Shaping a minibinder against DNA ligase

The starting design is a helical minibinder of 94 residues, set against DNA ligase, the enzyme that seals breaks in DNA strands.

Target sequence: MNRDLAYALIERRRRQILVHSILYYKLDRPLIADHVYDKWAQELIRLQTDYPDIAAHVGYHDEAFQSFTSSTGFDLPLDDPAANRVARDLLTYSERTTK

Starting design: SEEKEREELFKEARAFLAHAELLPLEEMSEEELEKLLKEGLSILKRLSKEEQVKFVRKLARAAGVQSKSEEEIRKMSREEIKEYFKELIKEAAQ

This is the structural model for those sequences.
Amino acid sequence: MNRDLAYALIERRRRQILVHSILYYKLDRPLIADHVYDKWAQELIRLQTDYPDIAAHVGYHDEAFQSFTSSTGFDLPLDDPAANRVARDLLTYSERTTK
Amino acid sequence: SEEKEREELFKEARAFLAHAELLPLEEMSEEELEKLLKEGLSILKRLSKEEQVKFVRKLARAAGVQSKSEEEIRKMSREEIKEYFKELIKEAAQ
Repeated sequence: MNRDLAYALIERRRRQILVHSILYYKLDRPLIADHVYDKWAQELIRLQTDYPDIAAHVGYHDEAFQSFTSSTGFDLPLDDPAANRVARDLLTYSERTTK
Repeated sequence: SEEKEREELFKEARAFLAHAELLPLEEMSEEELEKLLKEGLSILKRLSKEEQVKFVRKLARAAGVQSKSEEEIRKMSREEIKEYFKELIKEAAQ
């Protein structure tokens, strides 16, 4: 895999996992099915295992995601103000597009 | 003011990209995808061509799909960029 692509994929999966962990664990308002969350978490773990030097220098919660090995976001920085803002904006958007 | 309207457009574009990144596009219904497409096309229409080039590349990155180079997209007409945007959403939903 191209290393620039690996960088982008790790960053993308970290944003996804942190935001949805906030929705699930902090806000009790999950917006994705468990199997989707688990799939994204397992892909992130695999990418970080395959590219540990990239994972250490992504620039998005590098230390917190260093220990992300169990496919659960319980220990992630769930109080991050920016991620919480994104999570709440996503809730508002989802309510306007209610299935 | 015109400056505030442009600022609001850019906030709308960033929000759209965040939603495309954070929602499981591959599990959306056709109705949900149609609404997402209409929203994105409305934003695209209001962007300058240079802004459109950047927007569709950011969309591809957010949605996790392969993007054409900036140079390749810059050679497209605005109508071709519109069709490329639709293709990116369709690919991400597969």

The binder's first helix and the following loop lie across a largely helical surface, reaching the target's R12, R15, Q16, K39, W40, L90 and Y93. Its second helix meets target Y93, and its third meets target R12.

All structures and effects on binding here are computed, not measured. Each mutant is compared with the parent sequence, the best design so far, and its mutations are dropped unless it becomes the new parent. Mutations always name binder residues.

What does A63D do in the third helix, where alanine makes a backbone hydrogen bond to target R12?

Result: Predicted affinity falls. The backbone bond survives, but aspartate forms no salt bridge with the arginine, so its charge may be a cost with no return.

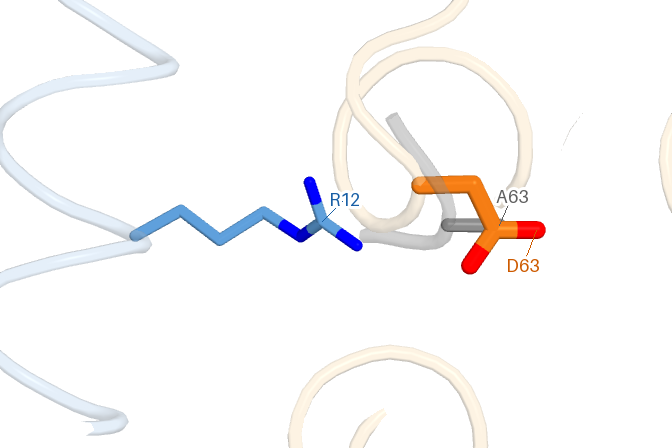
A63D beside target R12, with the old side chain gray, the new one orange and target residues blue. The close-ups each come from a single predicted structure, whose polar contacts are dashed; only those that persist from model to model count as bonds in the text.

What if the same alanine, bonded to target R12, becomes leucine in A63L?

Result: The mutant is predicted to bind more tightly and becomes the parent sequence. The bond persists, the backbones of binder A20 and E21 now also bond to R12, and binder L22 reaches target R15. Leucine may help seat the first helix, although contacts with target H35 and Y93 are lost.

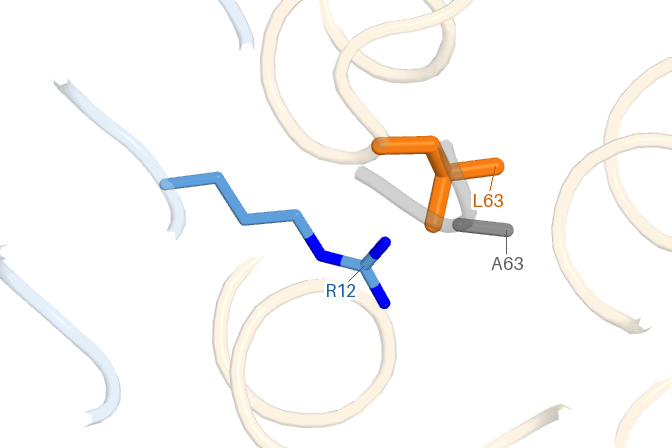
A63L beside target R12.

How does A15N+L22A fare? Both lie in the first helix: A15 has no lasting target contact, while L22 nestles against target R15, Q16, V19 and L90 and bonds to H20 through its backbone.

Result: Predicted affinity falls sharply. Binder A22 keeps only L90 and the backbone bond, and N15 finds no steady partner. Lost packing is the likely cause, though the two mutations cannot be separated.

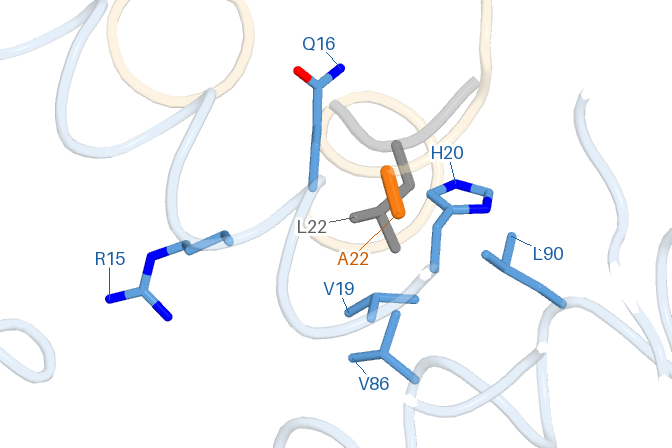
L22A with target R15, Q16, V19, H20, V86 and L90.

And L22F, which puts a ring into that pocket of target R15, Q16, V19 and L90?

Result: This mutant is predicted to bind much more weakly. Phenylalanine keeps leucine's partners and adds target V86, but binder H19 loses L90 and binder E21 loses its packing against R15. The ring probably displaces its neighbours.

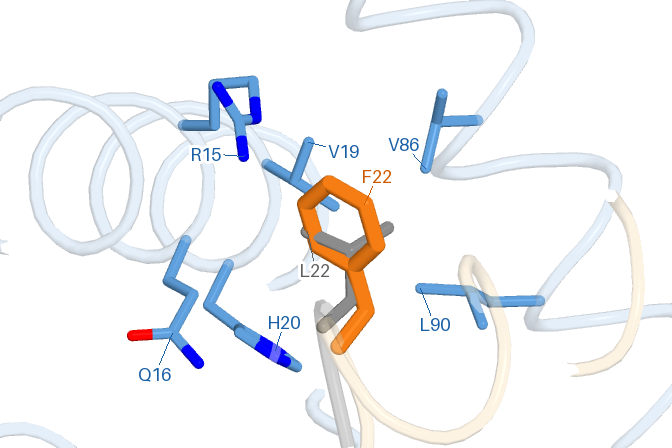
L22F with target R15, Q16, V19, H20, V86 and L90.

What about E26D? This loop glutamate forms a salt bridge with target K39 and a hydrogen bond with W40.

Result: Predicted affinity falls. Aspartate keeps the bridge but not the bond, and the first helix loses contacts with target R12 and R15. The shorter side chain seems unable to serve both K39 and W40.

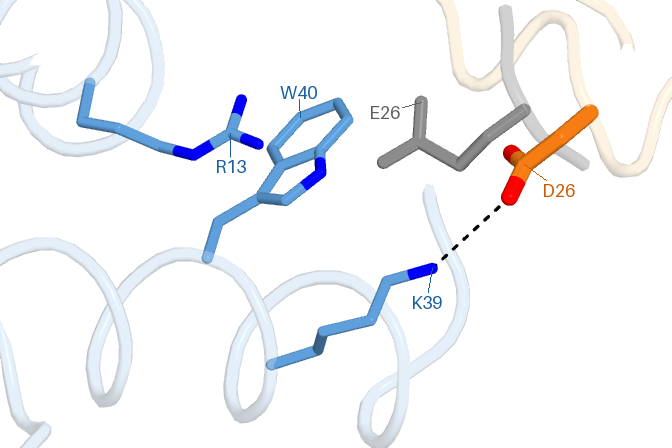
E26D with target R13, K39 and W40.

What follows from E26T+R61M? Binder E26 holds target K39 and W40, while R61, in the third helix, pairs with target E11.

Result: The pair is predicted to bind more weakly. Threonine has no stable contact, and methionine only grazes target A8 and R12. Both salt bridges are gone, and either loss could be responsible.

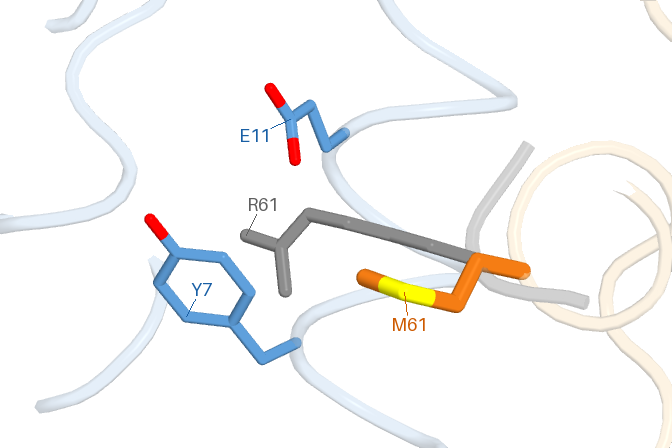
R61M with target Y7 and E11.

How does L25R+Q66Y fare? Both are loop positions, with L25 brushing target R12 and Q66 brushing target N2 and L5.

Result: Predicted affinity drops steeply, and the complex cannot be modelled with confidence. An arginine near target R12 might be repelled, but without reliable contacts neither mutation can be blamed.

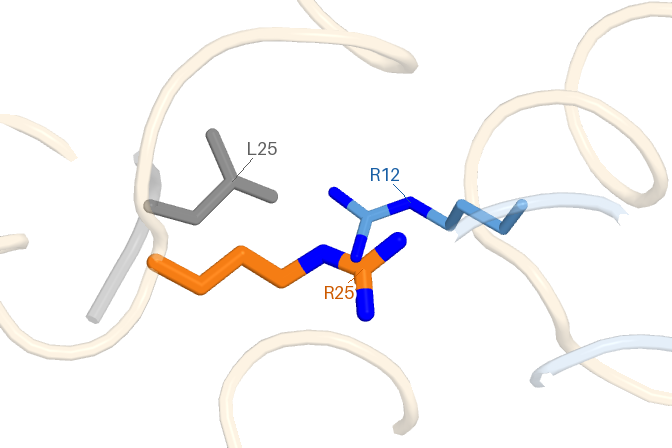
L25R beside target R12.

What happens with A20S+E21Q in the first helix? Both backbones bond to target R12. Binder E21 also bonds to Q16, rests against R12 and R15, and forms a salt bridge with R15.

Result: Predicted affinity rises, and both mutations join the parent sequence. Glutamine keeps the backbone bonds and the R12 packing but gives up R15, while serine only skims R12. Binder E39 now also leans on target Y93. The R15 bridge appears dispensable, but the contacts do not clearly explain the gain or assign it to either mutation.

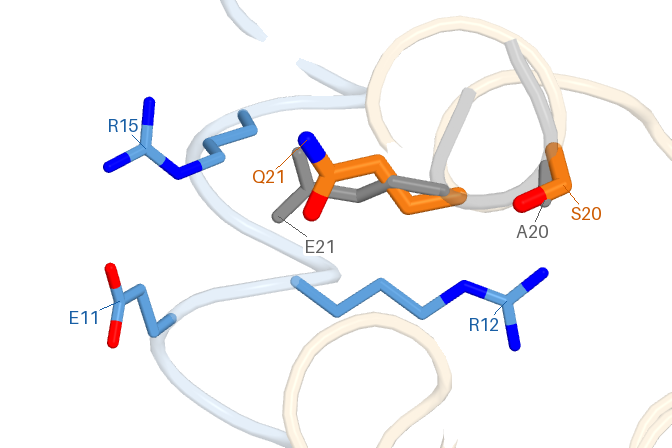
A20S+E21Q with target E11, R12 and R15.

What does L63R do, replacing the leucine whose backbone bonds to target R12?

Result: The mutant is predicted to bind far more weakly. The bond remains, but two positive charges now sit close together and probably repel, and binder E26 loses its bridge to target K39. Taken with aspartate, this suggests that position 63 prefers an uncharged side chain.

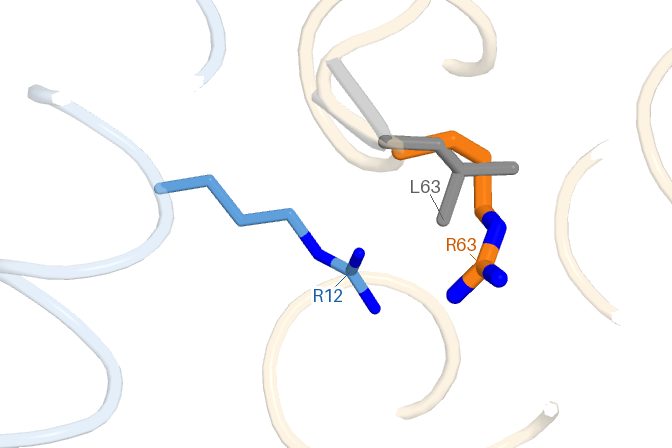
L63R beside target R12.

What of E26M+E27Q in the loop, where E26 engages target K39 and W40 and E27 lies against target V36?

Result: Predicted affinity falls a long way, and the binder sits differently. Methionine now lies on target L90 and Y93, while glutamine stays with V36. Losing the glutamate at 26 plausibly frees the loop to shift, though E27Q may contribute.

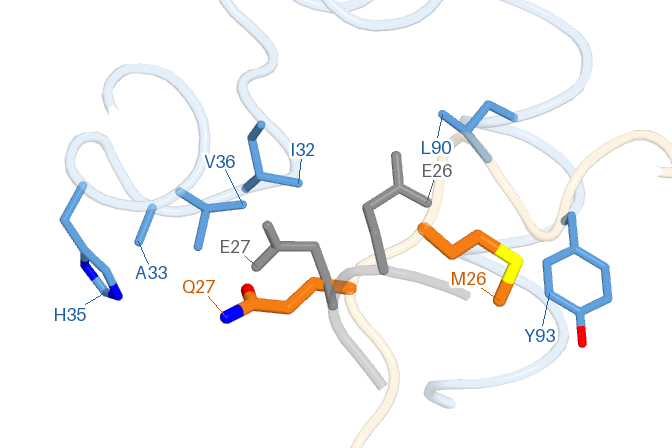
E26M+E27Q with target I32, H35, V36, L90 and Y93, the old binder overlaid on the new pose.

How does L23F fare, at a loop leucine only lightly in touch with target R12, Q16, W40, L90 and Y93?

Result: It is predicted to bind much more weakly. Phenylalanine settles against target L31, I32 and L90 and makes a backbone bond to R12, but binder H19 loses L90. The ring may strain the loop's fit, despite its added contacts.

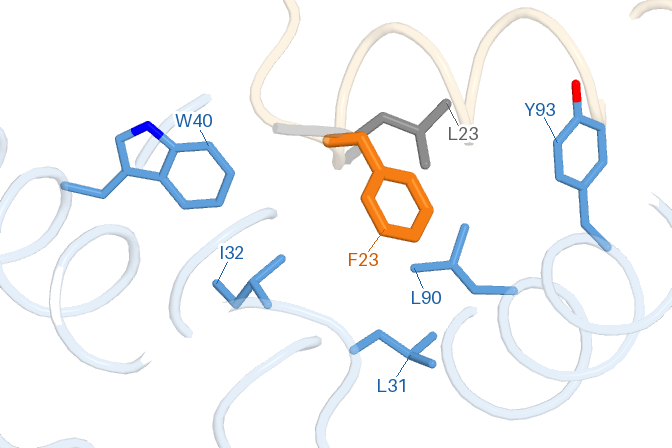
L23F with target L31, I32, W40, L90 and Y93.

What about V65T+A92M? Loop residue V65 grazes target L5, and A92, in the fifth helix, grazes target R12.

Result: Predicted affinity falls. The new residues touch the same partners just as faintly, so the contacts leave the decline unexplained.

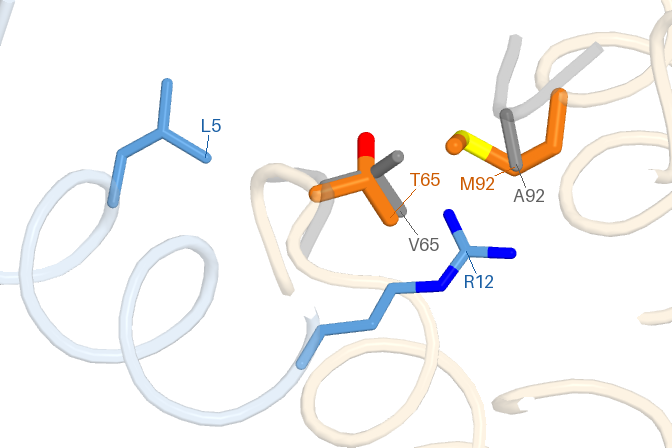
V65T+A92M with target L5 and R12.

What does H19S do in the first helix, where histidine rests on target L90 and Y93?

Result: Predicted affinity is essentially unchanged, and the parent sequence keeps histidine. Serine retains only Y93, but binder L23 now presses on both L90 and Y93, perhaps making up the difference.

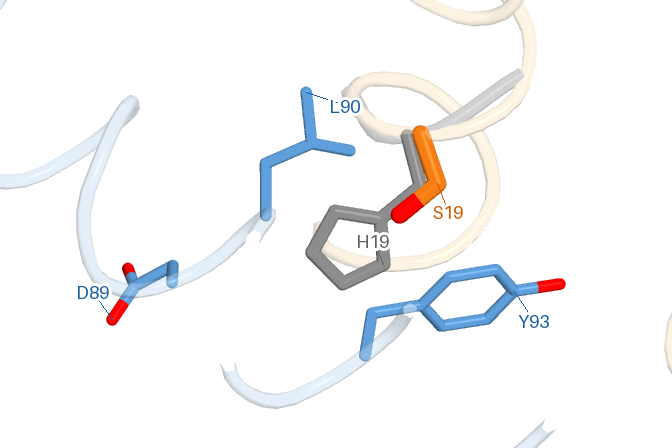
H19S with target D89, L90 and Y93.

And G64I, at a loop glycine that just brushes target L5, A8, L9 and R12?

Result: The mutant is predicted to bind far more weakly. Isoleucine does contact A8 and R12, but its branched bulk is probably too much for this close approach to the target helix.

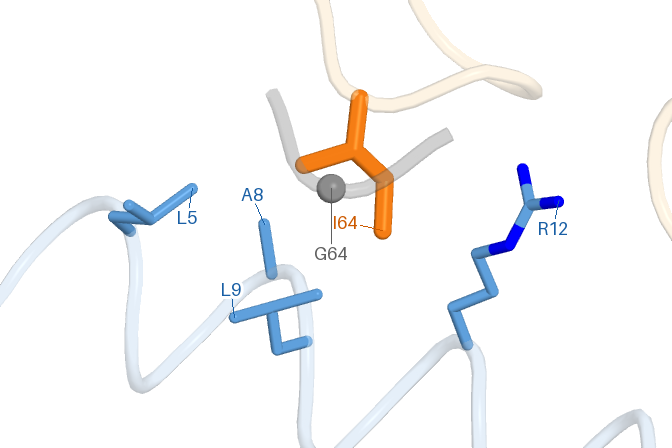
G64I with target L5, A8, L9 and R12.

How does L23Q+G64F fare? Binder L23 lies loosely near target W40, L90 and Y93, and G64 near target A8, L9 and R12.

Result: Predicted affinity falls sharply. Glutamine hydrogen-bonds to target H20 and the backbone of L31, phenylalanine meets A8 and R12, and binder E27 and E39 lose their packing. Bulk at 64 is a suspect, as with isoleucine, but glutamine may share the cost.

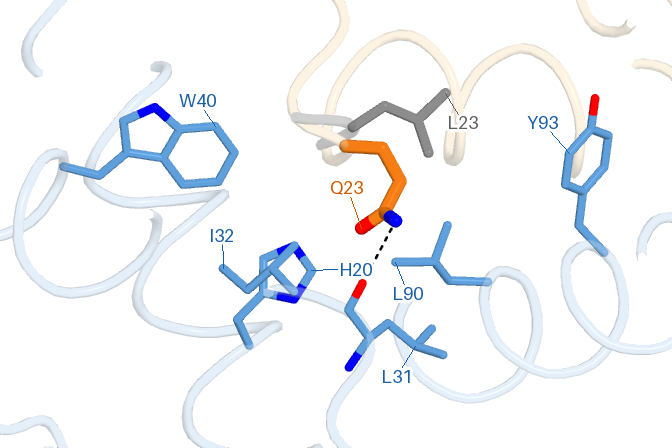
L23Q with target H20, L31, I32, W40, L90 and Y93.

What happens with L22N, a polar residue in place of the leucine lying against target R15, Q16, V19 and L90?

Result: It is predicted to bind much more weakly. Asparagine keeps only V19 and the backbone bond to H20. Although close to leucine in size, it probably suits this greasy pocket poorly.

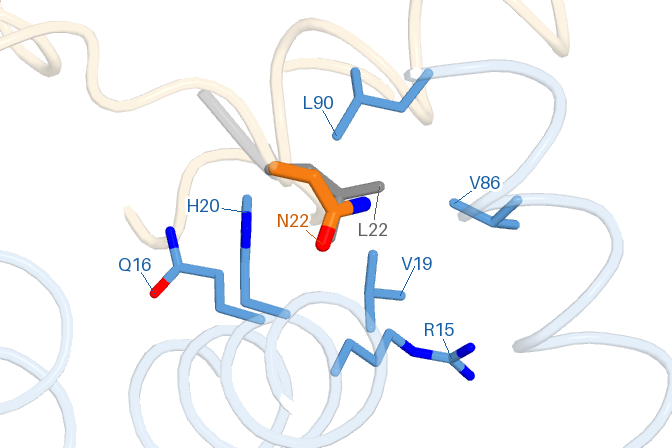
L22N with target R15, Q16, V19, H20, V86 and L90.

What does E39Y do in the second helix, where glutamate both hydrogen-bonds to target Y93 and lies against it?

Result: Predicted affinity drops steeply. Tyrosine preserves the packing but not the hydrogen bond, which suggests that Y93 wants a well-placed acceptor more than a second ring.

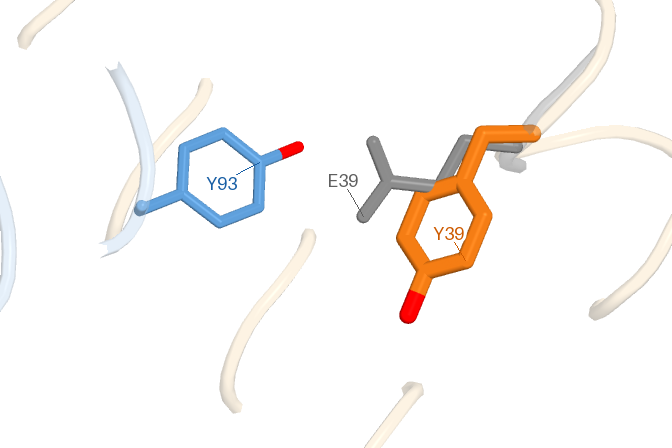
E39Y beside target Y93.

What of G64A, at the glycine lightly touching target L5, A8, L9 and R12?

Result: The mutant is predicted to bind more tightly and becomes the parent sequence. Alanine tucks against A8 and L9, while binder S20 gains a backbone bond to target R12 and binder L23 closes on L90. A methyl group seems to fill a gap too small for larger side chains.

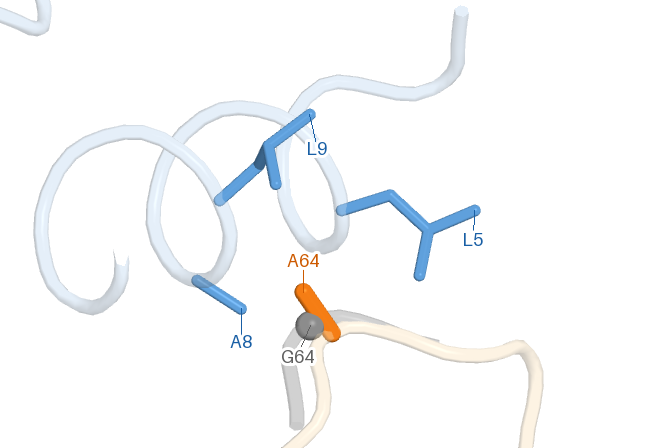
G64A with target L5, A8 and L9.

How does L22G fare, removing the side chain that sits against target R15, Q16, V19 and L90?

Result: Predicted affinity falls greatly. Only the backbone bond to H20 remains at this position, and binder E26 and E39 lose their salt bridge and hydrogen bond, respectively. Leucine likely anchors the surrounding interface as well as filling its pocket.

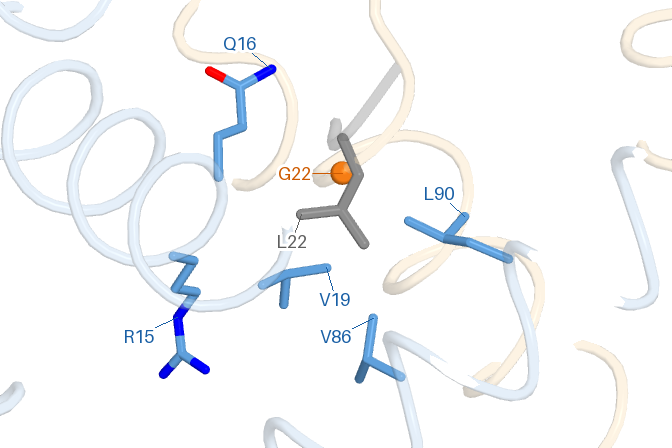
L22G with target R15, Q16, V19, V86 and L90.

The best design carries A20S+E21Q+A63L+G64A. It is predicted to bind far more tightly than the starting design, with a confidently modelled interface.

Final design: SEEKEREELFKEARAFLAHSQLLPLEEMSEEELEKLLKEGLSILKRLSKEEQVKFVRKLARALAVQSKSEEEIRKMSREEIKEYFKELIKEAAQ

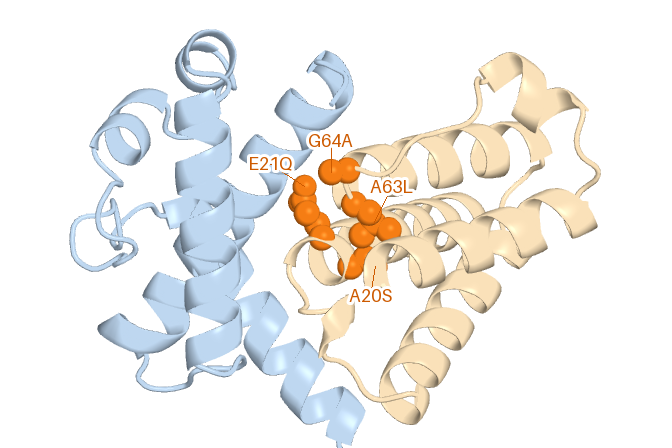
The final complex, with the target pale blue, the binder pale orange and side chains that differ from the start as orange spheres.

What, then, does this target want? The predictions favor leucine at binder position 22, set against target R15, Q16, V19 and L90; smaller, polar and aromatic replacements all fare much worse. They favor glutamate at 26, long enough to reach target K39 and W40, and at 39, where it bonds to target Y93. Binder P24 covers target I32 and W40, though it goes untested, and position 19 tolerates serine.

Around target R12, the predictions favor backbone hydrogen bonds from binder positions 20, 21 and 63, with serine and glutamine as a pair at 20 and 21, leucine at 63, and alanine at 64 against target A8 and L9. They argue against either charge at 63, bulk at 64, and aromatic rings at 22, 23 or 39, even where a larger side chain adds contacts.